Q: The target is an FeS cluster biogenesis domain-containing protein from Bacillaceae.

Target sequence: MNIEIKEAAIEQLKKVDYKENEGVRIEAIYVGSCSIYVEHELKIDNKNEDDERFIIDGVPILISRESKKHLPDKVFLNYSDGLGYKLYSDEETLRYNLQLNRVN

Starting minibinder: QMSRAERIREFRRRMINEYLNIRYLYNRALRLARQLAQNPGENAEQIIRDIQELLDAIIEVLEDAEEYTRRFLAQ

Co-folded model of the target and the binder:
Amino acid sequence: MNIEIKEAAIEQLKKVDYKENEGVRIEAIYVGSCSIYVEHELKIDNKNEDDERFIIDGVPILISRESKKHLPDKVFLNYSDGLGYKLYSDEETLRYNLQLNRVN
Amino acid sequence: QMSRAERIREFRRRMINEYLNIRYLYNRALRLARQLAQNPGENAEQIIRDIQELLDAIIEVLEDAEEYTRRFLAQ
């Protein structure tokens, strides 16, 4: 899996003080109860045993085994004040307007 | 190489994703417009630019959905 974080997103993500076990979780969950789609979230969360951890320009990123099944091989993350976080691939925008929330 | 069933499933997933993105962008633009109307403040110009960016993204999502639909029907 390949993750690229654009400069504006790096600057924004670095405003958070990450604890030793924390990272930014890129979550992708398949939802089949109402209609078939993938739900995306960004969360500051603790690393679990099933997470793969990436360090990108000093930012810790977490992706669970389940989320990896529903993400393309290459993903990009960018940020602007208007759009919030944008998660995308070479082929589609996965999600506009992601917000970064802390999970405890 | 995708089967017909797989192409239909992917089409539905893609269209639902485009719909959800429009909903999120629209709701954020609406919140900013209400904020501007109630409390114009010194950041009004930036809020207007943020709304413009959100509206441009909504148009982009609509155009992407139309193009994807055209490709799907041509197969």
């Amino acid at each position: 899996m390949n993750i690229e974080i654009k400069e504006a997103a790096i600057e924004q993500l670095k405003k958070v003080d990450y604890k030793e076990n924390e990272g930014v979780r890129i979550e992708a969950i398949y939802v089949g109860s109402c209609s078939i789609y993938v739900e995306h979230e960004l969360k500051i969360d603790n690393k679990n045993e099933d997470d793969e951890r990436f360090i990108i320009d000093g930012v810790p990123i977490l992706i669970s085994r389940e989320s990896k099944k529903h993400l393309p091989d290459k993903v990009f993350l960018n940020y602007s004040d208007g759009l919030g976080y944008k998660l995308y691939s070479d082929e589609e925008t996965l999600r506009y307007n992601l917000q970064l929330n802390r999970v405890n | 190489q995708m089967s017909r069933a797989e192409r239909i499933r992917e089409f539905r997933r893609r269209m639902i994703n485009e719909y959800l993105n429009i909903r999120y962008l629209y709701n954020r633009a609406l919140r900013l417009a209400r904020q501007l109307a109630q409390n114009p403040g010194e950041n009004a110009e930036q809020i207007i630019r943020d709304i413009q960016e959100l509206l441009d993204a909504i148009i982009e999502v609509l155009e992407d959905a139309e193009e994807y639909t055209r490709r799907f029907l041509a197969q």

A: Every structure and outcome here reflects how a prediction model sees the interface, and none is a laboratory measurement.

Q: What does L25V/E53Q do to the starting binder?

A: It scores below the start, which remains the running best. V25 rests against target Y96 as leucine did. Q53 keeps the hydrogen bond to target S80 and trades packing against L83 for a bond to the G82 backbone. These contacts don't explain the loss.

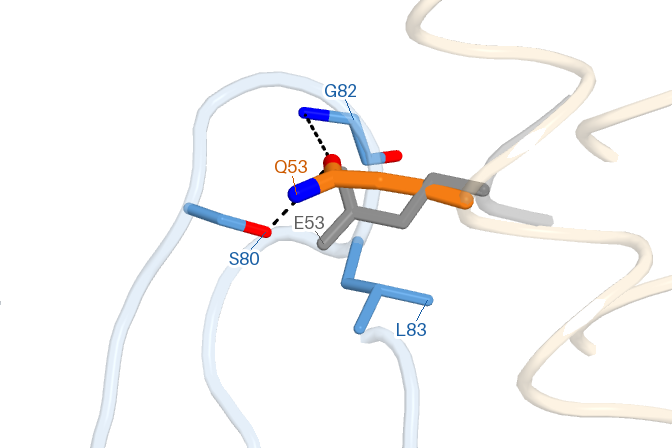
E53Q beside target S80, G82 and L83, with the old side chain gray, the new one orange and target residues blue. In every panel, a dashed line is a polar contact in that particular model; the text counts only contacts that most of the models share.

Q: What about E10V/D50S?

A: It ranks about level and is not kept. V10 removes a negative charge near target E92 but makes no lasting contact. S50 only grazes target D81 and G82, whereas aspartate sat against G82. The effects may be small or may cancel.

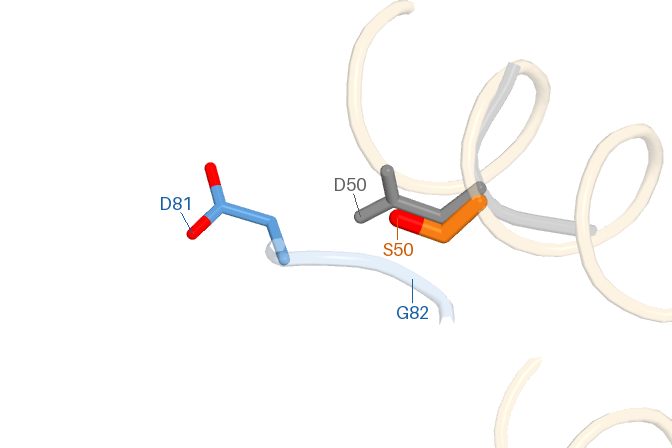
D50S beside target D81 and G82.

Q: How does R28Y/L54F fare?

A: The calculation disfavors it. Y28 still touches target N97 but loses arginine's hydrogen bonds to the D81 and G82 backbone, while F54 adds target N97 to leucine's contacts. Aromatic bulk may be a poor substitute for polar bonds to this loop.

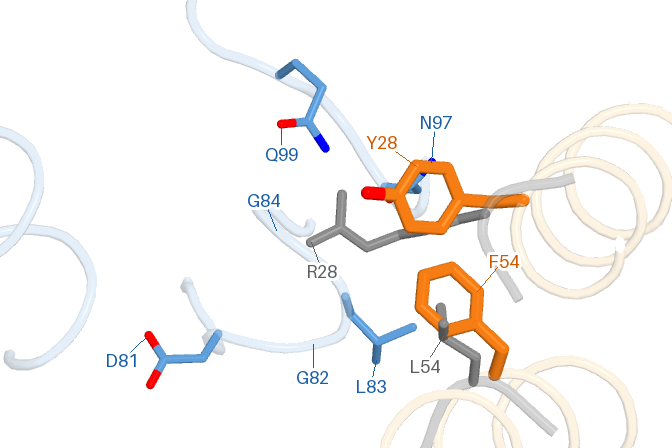
R28Y/L54F with target D81, G82, L83 and N97.

Q: And R9E/R14P?

A: That is a large predicted loss, and the binder can no longer be placed reliably. R9 had no stable target contact, while R14 lay against target E92. Proline probably distorts the first helix, though the charge reversal at position 9 could contribute.

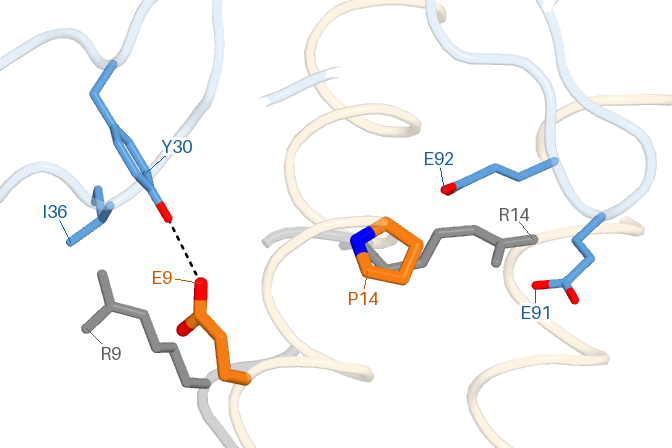
R9E/R14P with target Y30, I36, E91 and E92.

Q: What happens with L20M/D50M?

A: It brings a predicted gain and becomes the running best. M20 meets target Y37 as leucine did. M50 lies across target D81 and G82, where aspartate reached only G82. A long, neutral side chain plausibly suits that acidic neighborhood, but this mutant doesn't separate the two mutations.

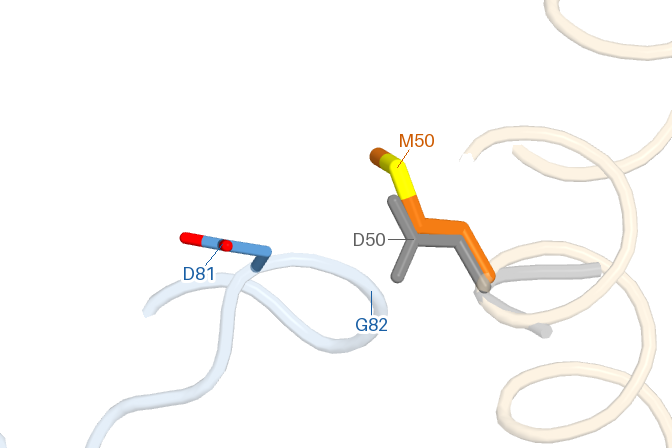
D50M beside target D81 and G82.

Q: Where does M20D/E53A rank?

A: Far worse than the running best. D20 loses methionine's contact with target Y37, and A53 gives up the bond to target S80 and only brushes L83. Binder R28 also loses its bonds to the target backbone, suggesting that the disturbance spreads.

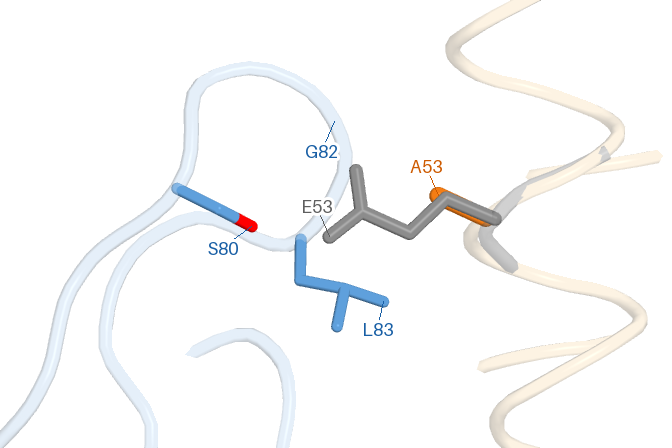
E53A with target S80, G82 and L83.

Q: What does N17Y do alone?

A: It is strongly disfavored by the calculation. N17 hydrogen-bonds to target E92 and the T93 backbone, and with tyrosine no dependable arrangement of the complex emerges. The ring is probably too large for a spot where a small amide approaches the target's main chain.

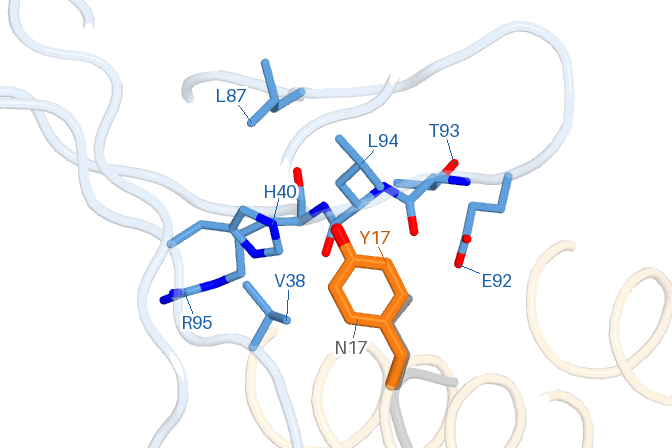
N17Y laid onto the earlier design's pose, near target V38, H40, E92, T93 and L94.

Q: And R14N?

A: This mutant scores far below the running best. R14 lies along target E92 and hydrogen-bonds to the E91 backbone, while asparagine leaves the binder's placement uncertain. Arginine's reach and positive charge both seem suited to this acidic loop.

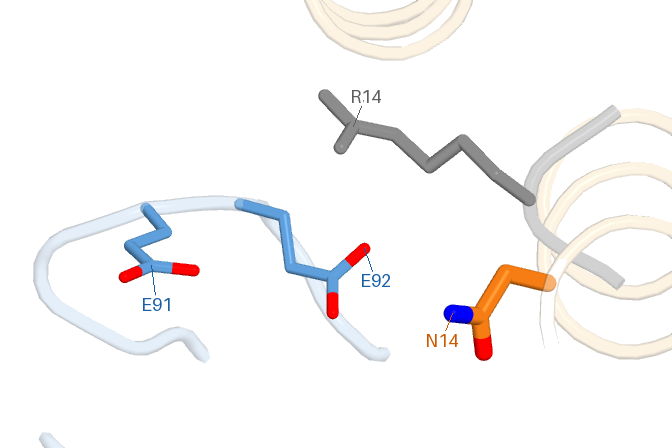
R14N beside target E91 and E92.

Q: How does R28N/V61T compare?

A: It ranks better, so both mutations join the running best. N28 exchanges arginine's bonds to the target D81 and G82 backbone for one to N97, and T61 touches target Y96 less than valine did. Binder Q46 and E53 gain bonds to target D81 and the G82 backbone, respectively. The shorter residue at 28 may let its neighbors approach, though neither mutation can be credited alone.

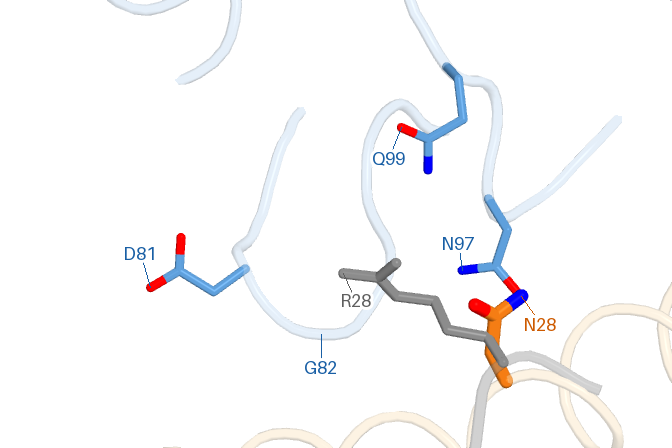
R28N with target D81, G82, N97 and Q99.

Q: What comes of M50T?

A: A large predicted loss. Threonine touches target G82 but not D81, which methionine also covered. The recently gained bonds from binder Q46 and E53 disappear too. The short, branched side chain appears unable to support the second helix against this loop.

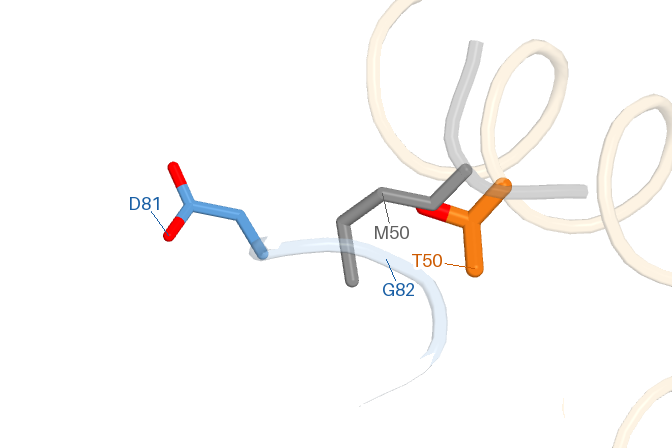
M50T beside target D81 and G82.

Q: What about L62I?

A: The ranking is essentially unchanged, and L62 stays. Neither side chain has a persistent target contact, which is probably why this conservative swap matters little.

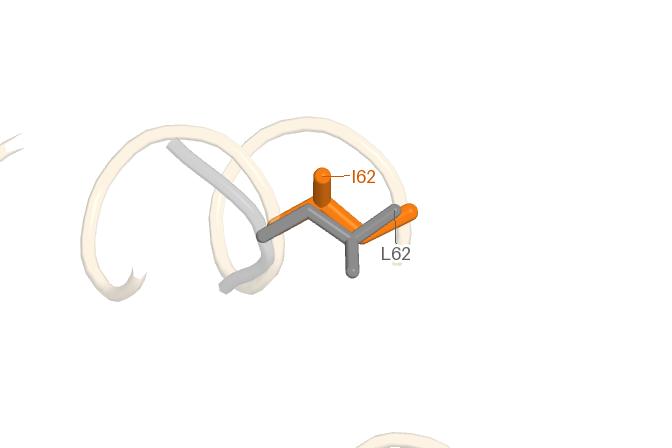
L62I, with no target residue close enough to draw.

Q: How is N21W rated?

A: It scores below the running best. N21 hydrogen-bonds to the backbone of target T93 and Y96. Tryptophan instead spreads over target L94, R95 and Y96, while binder I16 and Y24 lose packing contacts. The broader surface apparently doesn't repay the lost backbone bonds.

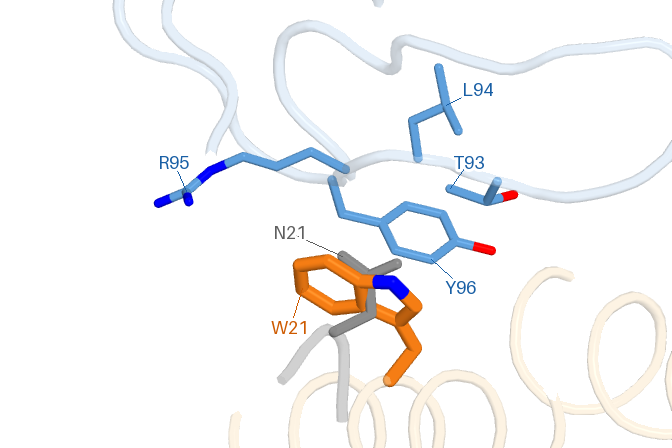
N21W with target T93, L94, R95 and Y96.

Q: And L54M/A57Q?

A: The pair ranks far worse. M54 keeps leucine's contact with target L83 but loses G82. Q57 stays against target Y96 and adds a hydrogen bond involving backbone. Binder N28 and Q46 lose their bonds to the target, so the longer side chains may unsettle the local fit.

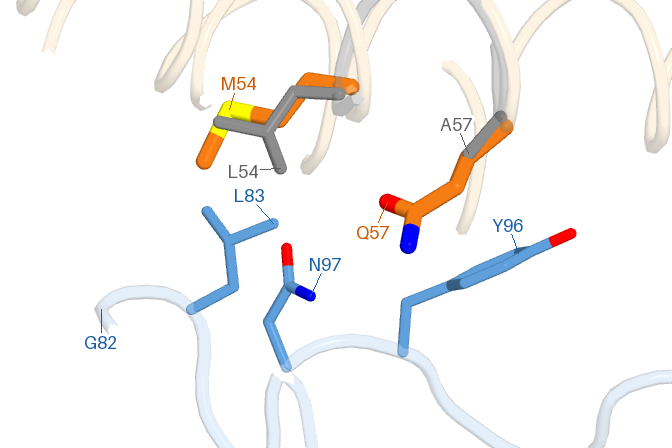
L54M/A57Q with target G82, L83, Y96 and N97.

Q: What does N28E/M50R give?

A: The calculation strongly disfavors it. E28 still touches target N97 but no longer bonds to it. R50 covers the same residues as methionine and bonds to the target D81 backbone, while binder Q46 loses its D81 bond. An acid at 28 may be unwelcome near this acidic loop, but either mutation could be responsible.

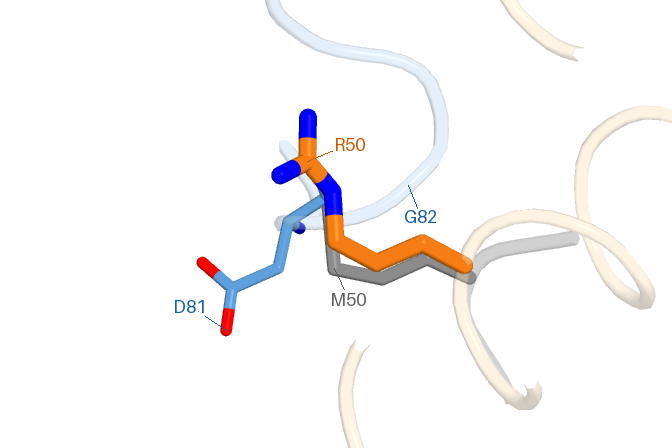
M50R beside target D81 and G82.

Q: How does N17Y/E60A do?

A: It scores far below the running best, with no trustworthy placement on the target. E60 only skimmed target Y96, whereas N17 bonded to target E92 and the T93 backbone. Since N17Y alone has a similar outcome, it is probably enough to explain this one.

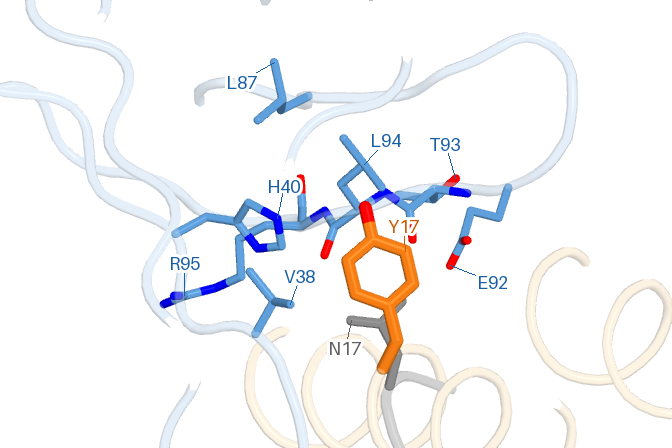
N17Y superimposed on the earlier design's pose, among target V38, H40, E92, T93 and L94.

Q: What about R14Y/A57L?

A: The predicted loss is large, and the docking is again uncertain. R14 had a salt bridge to target E92 and a bond to the E91 backbone, and A57 sat against target Y96. Leucine might crowd that ring, but the result also matches the other replacements of R14.

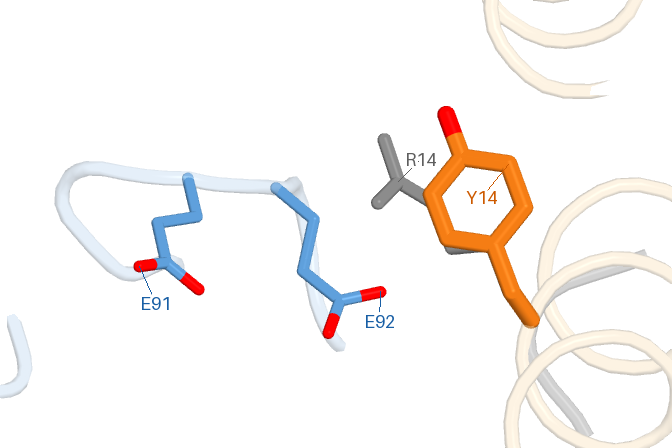
R14Y beside target E91 and E92.

Q: Where does R13G/L25M land?

A: Far below the running best. Glycine removes R13's salt bridge to target E92 and merely grazes I36, and binder N17 loses its E92 bond too. M25 meets target Y96 as leucine did. The lost charge and glycine's flexibility are the likelier causes, although R13G is not isolated.

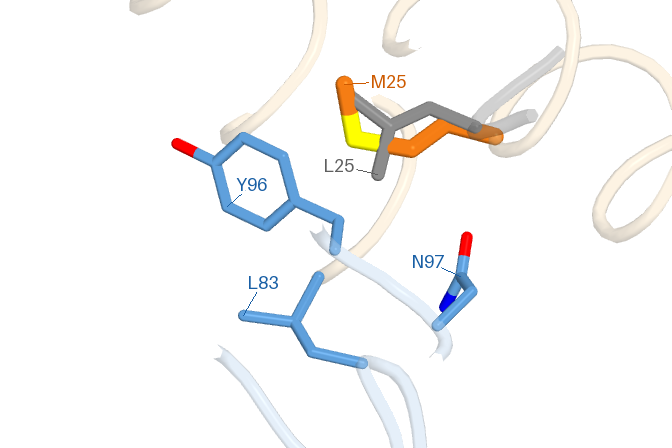
L25M with target L83, Y96 and N97.

Q: And N28L/E53D?

A: It ranks much worse. L28 touches target N97 but lacks the amide that bonded to it. D53 keeps glutamate's charge, yet loses the bonds to target S80 and the G82 backbone and scarcely reaches L83. Polarity at 28 and length at 53 may both count.

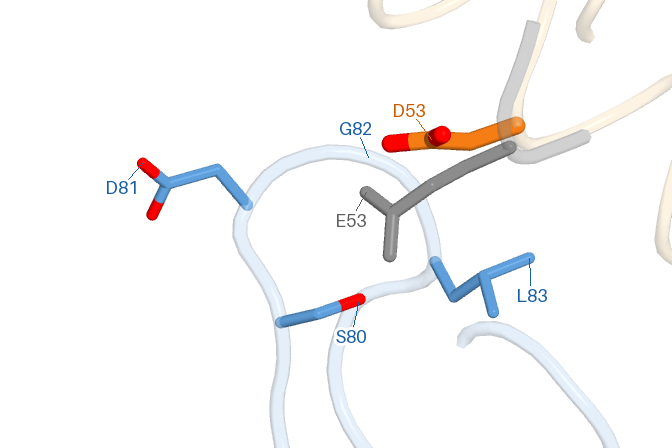
E53D with target S80, D81, G82 and L83.

Q: What does L54N do?

A: It is favored by the calculation and becomes the running best. Leucine lay against target G82 and L83, whereas asparagine hydrogen-bonds to the G82 backbone and to N97. Binder N28 shifts its bond from target N97 to the G82 backbone, which binder E53 releases. A small amide seems to suit this site by bridging two target loops.

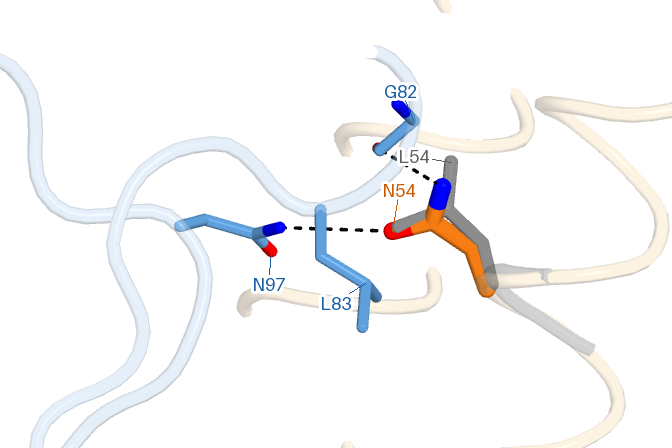
L54N with target G82, L83 and N97.

Q: Which design is best overall?

A: The one carrying L20M/R28N/D50M/L54N/V61T, which ranks far better than the start and has a confidently predicted interface.

Final sequence: QMSRAERIREFRRRMINEYMNIRYLYNNALRLARQLAQNPGENAEQIIRMIQENLDAIIETLEDAEEYTRRFLAQ

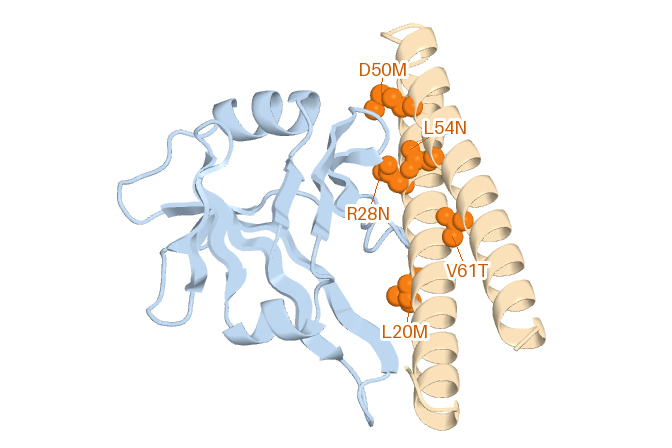
The final complex, with the target pale blue, the binder pale orange and side chains that differ from the start as orange spheres.

Q: So what does this target want from a binder?

A: On the binder's first helix, the predictions favor arginines at 13 and 14, facing target E91 and E92, and asparagines at 17 and 21, bonding to the target backbone at T93 and Y96. Binder I16, Y24 and L25 supply packing against target Y37, R95 and Y96, respectively.

Around the target's S80 to L83 stretch and N97, they favor small amides at binder positions 28 and 54, a long, neutral methionine at 50 and a glutamate at 53 that reaches S80. Alanine remains at 57, beside target Y96. Single mutations support the choices at 14, 17, 21, 50 and 54, while the others rest on paired mutations or contacts alone.

The predictions disfavor aromatic rings in place of the backbone-bonding asparagines, shorter side chains at 50 or 53 in place of methionine and glutamate, and mutants that give up either arginine facing the acidic loop, including those that put proline or glycine into the helix.